The target was a MarR-family DNA-binding transcriptional regulator from Alphaproteobacteria.

Target sequence: MARFTDDYLLYLLAQASHRASAEFHARLAGQGVAVSTWRILATLYPDSPATIGELARSCLAKQPTMTRQVARLEAQGLVKRRMAEGDRRRVVVRLTEKGRNMAAGLAAQARAHEMRLLAGLGEEAAARLKETLRGLLSEKGGSA

Starting nanobody (VHH), numbered sequentially along the chain: EVQLVESGGGLVQAGGSLRLSCVASGITSSLDFAAWYRQPPGNERDWVATIEGDKLEYADSVKGRFTVSRDNAKNTLYLQMNSLEPEDTATYYCWDLYNDIWGQGTLVTVSS

Modelled complex:
Amino acid sequence: MARFTDDYLLYLLAQASHRASAEFHARLAGQGVAVSTWRILATLYPDSPATIGELARSCLAKQPTMTRQVARLEAQGLVKRRMAEGDRRRVVVRLTEKGRNMAAGLAAQARAHEMRLLAGLGEEAAARLKETLRGLLSEKGGSA
Amino acid sequence: EVQLVESGGGLVQAGGSLRLSCVASGITSSLDFAAWYRQPPGNERDWVATIEGDKLEYADSVKGRFTVSRDNAKNTLYLQMNSLEPEDTATYYCWDLYNDIWGQGTLVTVSS
């Protein structure tokens, strides 16, 4: 008899995401790249400046933690804090040239990992899967 | 199994050109999703360029000087390097991103 979790969508999504993420995180570790570094760079790439608060939400981190992580990346020359265009009271985090080049290399690796993950589905099924997931994310509670 | 072999490295004067080759062999030998990286002496590997199907991306430091191309009939990825500078001195590596296979590298030395 099948267990409840064998067919429960939220369990399937959580397990699939966990396993796929773990594979990519192992690649990052082999390169000495922290997952938190990747998440921040990916959120800002290619040019999507964001406040500390926006980054914390996107990276599912608490704001004091995000503040420390951003400071570390700024010290490494990967990001910088600037006043937002049109609002001098709003400070955003933006990639430097060095940060953008690192993010581009990592993004290519992420795309290659995704291509392997989805290889058995074919292009049409993979596109439908993404469309279905976007639909779930936008419905009733949705911030996309 | 896919194996990658780089060649074409050597000593060249500043302002000169070199063309690197990366030959793939094995059961899955497509270089549709590949990258060039370089490792300067005493430093970490740096991203140089990515080819993903027909899409090409370059690091800012090499844009306009380096060109990636692919010959599918020969299962070969090329890196044409023009206007070489001493800062381009490095071991250059080819990486098949899809199969996660690195080549052994080829040394490029640019003298002033």

Every structure and outcome here came from a model's prediction, and none from an experiment.

With p.Asp32Lys, in the binder's CDR1, predicted binding went up. Neither side chain touched the target consistently, so the contacts did not explain the gain from reversing this charge. The variant became the current lead.

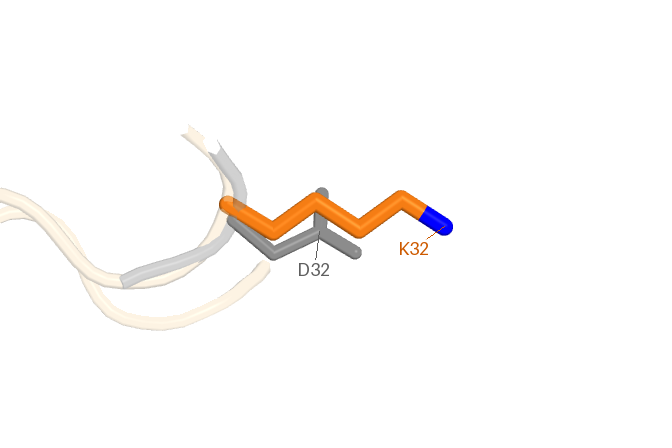
The p.Asp32Lys site, with the old side chain gray and the new one orange; target residues, blue in these close-ups, are too distant to appear here. Dashes in these pictures mark polar contacts in a single prediction; the text goes by what most predictions agree on, which may be fewer bonds.

With p.Glu52Trp/p.Asn99Lys, modelled binding weakened. In CDR2, Glu52 had formed a salt bridge with target Arg111, whereas Trp52 lay against Arg111, Ala112 and Met115. Binder Phe33 meanwhile lost its hold on target Ala108, Arg111 and Ala112, suggesting that the two rings competed for one surface. Position 99, in CDR3, made no lasting contact before or after. Neither substitution was kept.

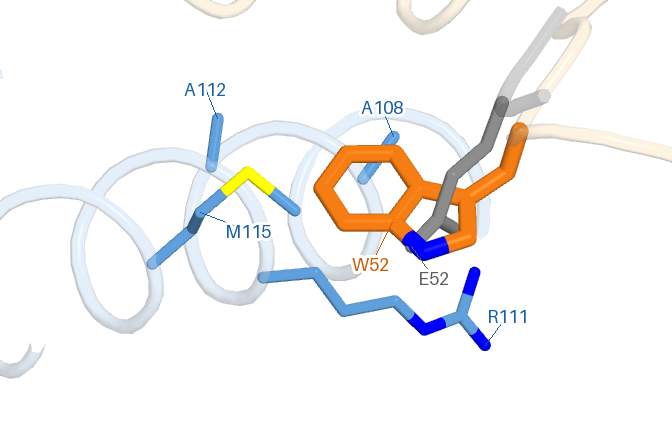
The p.Glu52Trp substitution beside target Ala108, Arg111, Ala112 and Met115.

For p.Leu97Ile/p.Tyr98Val, predicted binding to the target was much lower. In CDR3, Leu97 had rested on target Gln109 and Tyr98 on Met115 and Arg116, and both had made backbone hydrogen bonds with Arg116. The variant could not be placed reliably on the target and was dropped. Side chains that branch near the backbone may have disturbed the loop, but neither substitution could be singled out.

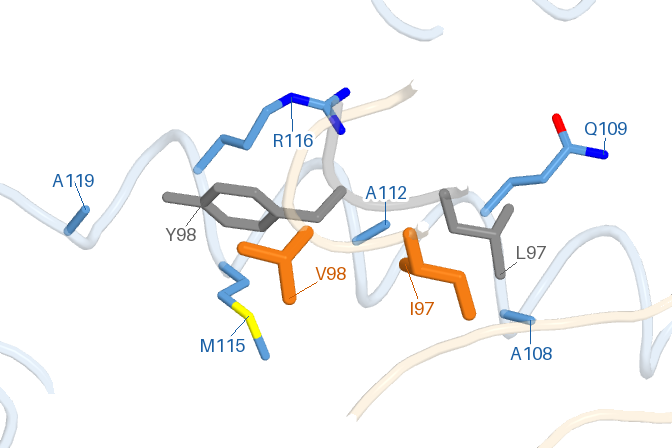
The p.Leu97Ile/p.Tyr98Val pair with target Ala108, Gln109, Ala112, Met115, Arg116 and Ala119.

Next, p.Tyr98Leu was evaluated, and the computed effect on binding was roughly neutral. Leucine gave up tyrosine's packing and backbone hydrogen bond with target Arg116, but kept Met115 and reached Ala112. One nonpolar contact apparently made up for what was lost, so an aromatic ring did not seem essential. The current lead retained Tyr98.

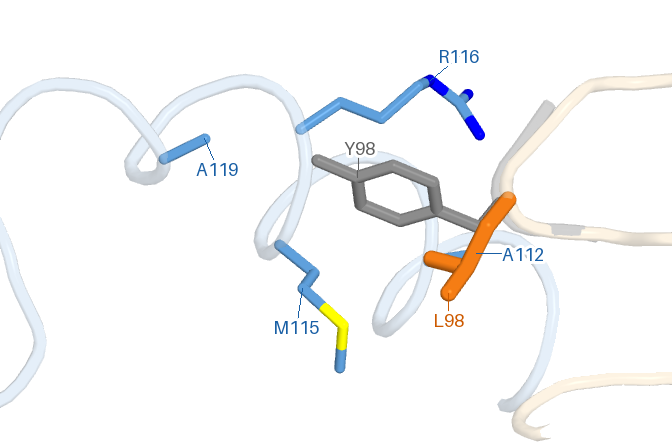
The p.Tyr98Leu substitution near target Ala112, Met115, Arg116 and Ala119.

When introduced alone into the current lead, p.Glu52Trp severely impaired predicted binding. Again the salt bridge to target Arg111 gave way to packing against Arg111, Ala112 and Met115, and again binder Phe33 lost Ala108, Arg111 and Ala112. Tryptophan was therefore enough to cause that displacement. The contacts did not show why the earlier version with Lys99 had suffered less. The variant was discarded.

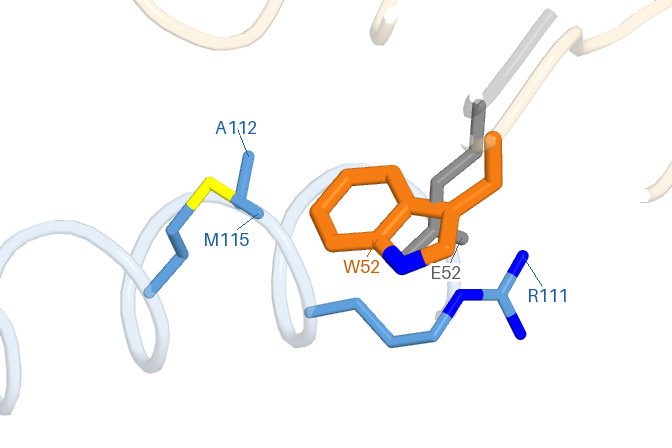
The p.Glu52Trp substitution facing target Arg111, Ala112 and Met115.

Against the current lead, p.Phe33Leu/p.Ala59Gly likely won on modelled binding. In CDR1, Leu33 kept phenylalanine's contacts with target Arg111, Ala112 and Met115 but not Ala108. In CDR2, position 59 only grazed target Asn101, as alanine or glycine. Elsewhere in the binder, Leu97 reached Ala108 as Thr50 left it, Asp60 lost a backbone hydrogen bond to Asn101, and Asp100 stopped packing against Arg27. Smaller side chains may have let the binder settle differently, though the credit could not be divided. Both substitutions were carried forward.

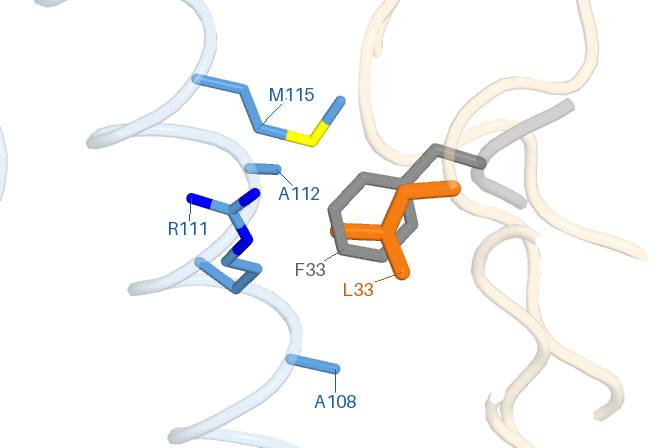
The p.Phe33Leu substitution among target Ala108, Arg111, Ala112 and Met115.

When p.Glu52Trp was tried beside Leu33, predicted binding went down. Trp52 traded the salt bridge for packing against target Arg111 alone, and no other contacts were lost. That limited footprint probably did not repay the missing charge pair. Glu52 stayed in the current lead.

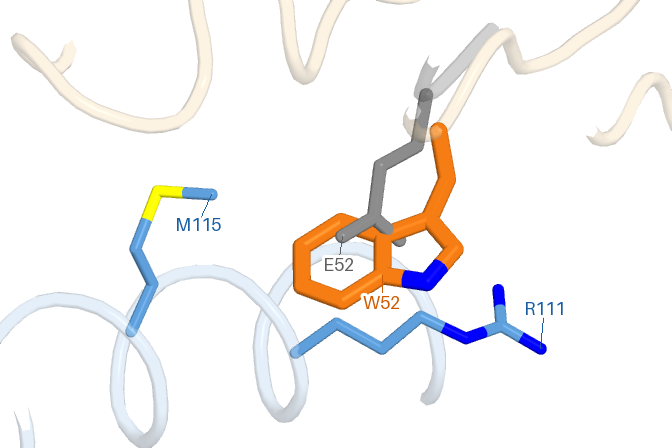
The p.Glu52Trp substitution with target Arg111 and Met115.

With p.Leu33Tyr/p.Lys55Glu, modelled binding weakened sharply, and no dependable bound arrangement emerged. Leu33 had sat against target Arg111, Ala112 and Met115, while Lys55, in CDR2, had made no persistent contact. A bulky, hydroxyl-bearing ring may have suited that largely nonpolar patch poorly, although the charge reversal could also have contributed. Both were set aside.

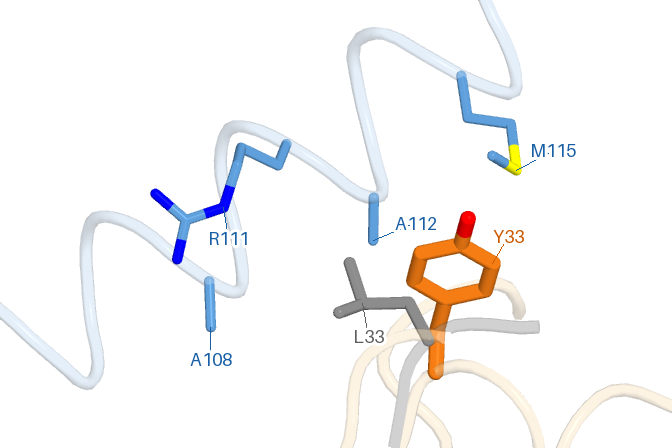
The p.Leu33Tyr substitution next to target Ala108, Arg111, Ala112 and Met115.

For p.Leu33Ile/p.Glu52Trp, predicted binding was higher. Ile33 kept leucine's contacts with target Arg111, Ala112 and Met115 and added Ala108, which binder Thr50 also regained. Trp52 gave up the salt bridge but covered both Arg111 and Met115; an indole ring can lie well against arginine's flat guanidinium group and methionine's flexible chain. Compact isoleucine seemed to let tryptophan share this surface in a way that phenylalanine and leucine had not. Ile33 was never tested with Glu52, so tryptophan's own contribution remained uncertain. This variant became the current lead.

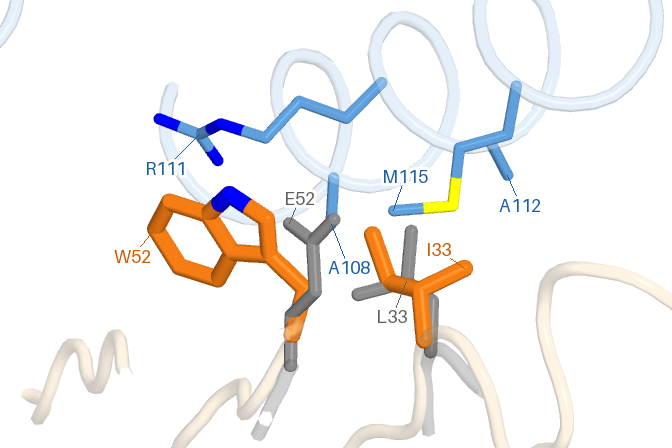
The p.Leu33Ile/p.Glu52Trp pair with target Ala108, Arg111, Ala112 and Met115.

On evaluation of p.Gly59Val/p.Tyr98Gln, the computed effect on binding was strongly unfavorable. Gly59 had just brushed target Asn101, and Tyr98 had engaged Met115 and Arg116; the variant had no trustworthy placement. Valine may have crowded its surroundings, or polar glutamine may have been a poor partner for Met115. Neither was adopted.

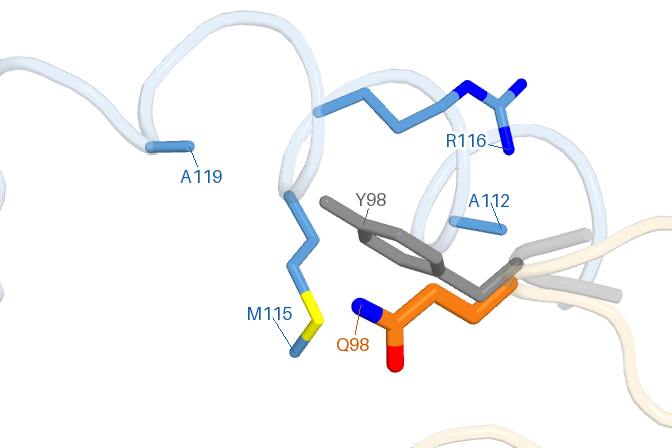
The p.Tyr98Gln substitution near target Ala112, Met115, Arg116 and Ala119.

Introduced into the current lead, p.Ile33Tyr greatly impaired predicted binding. Tyrosine kept only target Met115, losing Ala108, Arg111 and Ala112. Binder Thr50 and Leu97 also left Ala108, and Glu57 lost its hydrogen bond to target Tyr45. New hydrogen bonds from binder Tyr37 to the Gly105 backbone and from the Trp47 backbone to Asn101, along with Trp52 reaching Ala112, did not compensate. The larger side chain probably pushed the binder away from the helix around Ala108. Ile33 was retained.

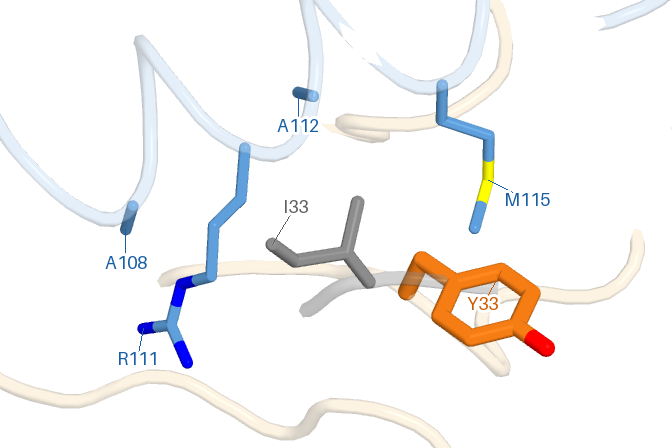
The p.Ile33Tyr substitution beside target Ala108, Arg111, Ala112 and Met115.

Against the current lead, p.Gly59Ser likely tied on modelled binding. Serine, like glycine, made only glancing contact with target Asn101, and binder Ser61 lost its backbone hydrogen bond to target Glu97. The position seemed to have room for a small side chain without rewarding it. Gly59 stayed.

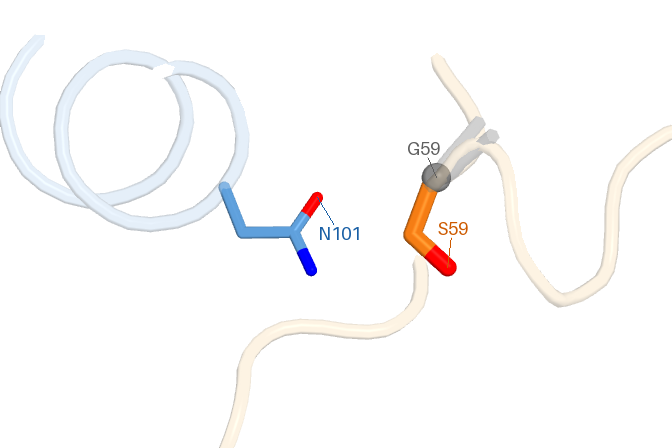
The p.Gly59Ser substitution near target Asn101.

With p.Thr50Tyr, in CDR2, predicted binding fell steeply. Threonine had touched target Ala108, while tyrosine spread over Ala104, Gly105 and Ala108. However, binder Ile33 lost Ala108, Trp47 lost Gly105, and Ser61 lost its backbone hydrogen bond to Glu97. Alanine and glycine make a low, flat helix face that permits close approach, and the ring probably acted as a wedge there. Thr50 was kept.

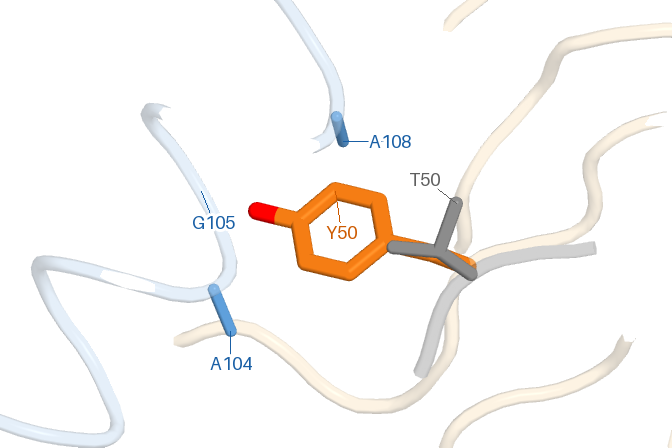
The p.Thr50Tyr substitution against target Ala104, Gly105 and Ala108.

With p.Trp95Asp/p.Leu97His, modelled binding weakened drastically, and the binder found no reliable position on the target. In CDR3, Trp95 and Leu97 had both leaned on target Gln109, with Leu97 also touching Ala108 and bonding through its backbone to Arg116. Charged and polar replacements probably stripped away this hydrophobic cover, though their separate effects were unknown. The variant was dropped.

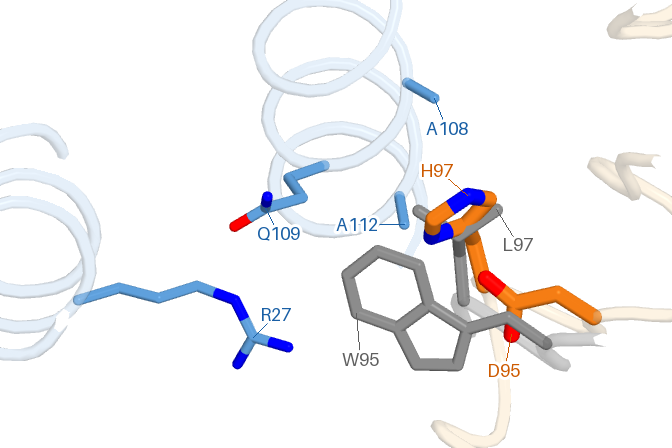
The p.Trp95Asp/p.Leu97His pair with target Arg27, Ala108, Gln109 and Ala112.

For p.Gly59Asn/p.Tyr98Met, predicted binding was far lower. Asn59 still only skimmed target Asn101. Met98 kept Met115 and the backbone hydrogen bond to Arg116, but packed against Ala112 instead of Arg116. Binder Lys32 gained Met115 and Trp47 gained a backbone hydrogen bond to Asn101, while Ile33 and Thr50 lost Ala108 and Trp47 lost Gly105. Loosening along that flat helix face may explain the decline, which could not be assigned to either substitution. The current lead was unchanged.

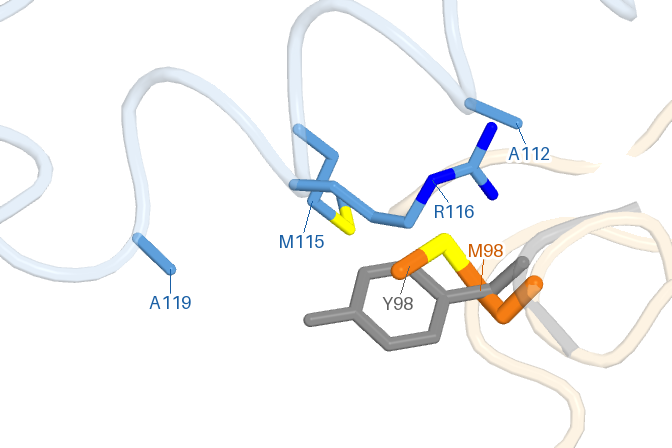
The p.Tyr98Met substitution near target Ala112, Met115, Arg116 and Ala119.

The best design overall carried p.Asp32Lys/p.Phe33Ile/p.Glu52Trp/p.Ala59Gly. It had a confidently modelled interface and was predicted to bind far better than the starting nanobody.

Final sequence: EVQLVESGGGLVQAGGSLRLSCVASGITSSLKIAAWYRQPPGNERDWVATIWGDKLEYGDSVKGRFTVSRDNAKNTLYLQMNSLEPEDTATYYCWDLYNDIWGQGTLVTVSS

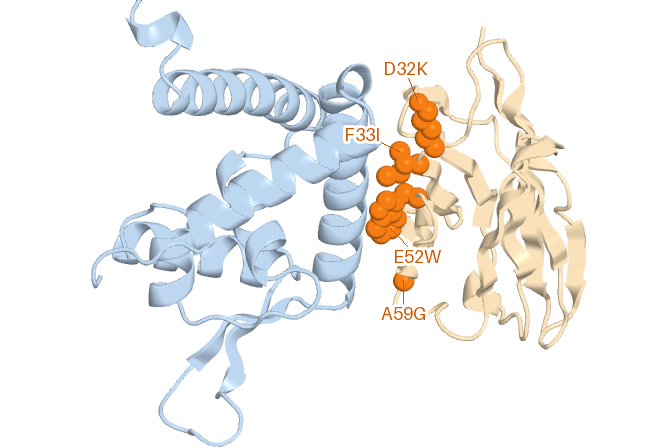
The final complex, with the target pale blue, the binder pale orange and the side chains that differ from the start as orange spheres.

For this target, the predictions favored a close, mostly nonpolar fit along the helix from Asn101 to Arg116. In the binder, framework Trp47 and a small residue at 50 covered the flat stretch of Ala104, Gly105 and Ala108. Position 33 did best as compact, aliphatic isoleucine, the only neighbor with which Trp52 was part of a predicted gain. In CDR3, hydrophobic Trp95 and Leu97 covered target Gln109, and tyrosine or leucine at 98 served against Met115. Glycine or serine suited position 59, and lysine was preferred to aspartate at 32 for no evident structural reason.

Polar contacts surrounded this core, though they were not tested directly. Binder Glu57, Asp60 and Asp100 formed salt bridges with target Arg111, Arg100 and Arg27, respectively, and binder Asp46 and Glu57 made hydrogen bonds to Asn101 and Tyr45.

The predictions argued against tyrosine at 33 or 50 and against Trp52 beside Phe33 or Leu33. Less certainly, because these came only in pairs, they disfavored polar or beta-branched replacements at 95, 97 and 98, and side chains larger than serine at 59. Above all, they discouraged added bulk that gained contacts of its own while lifting its neighbors off the target helix.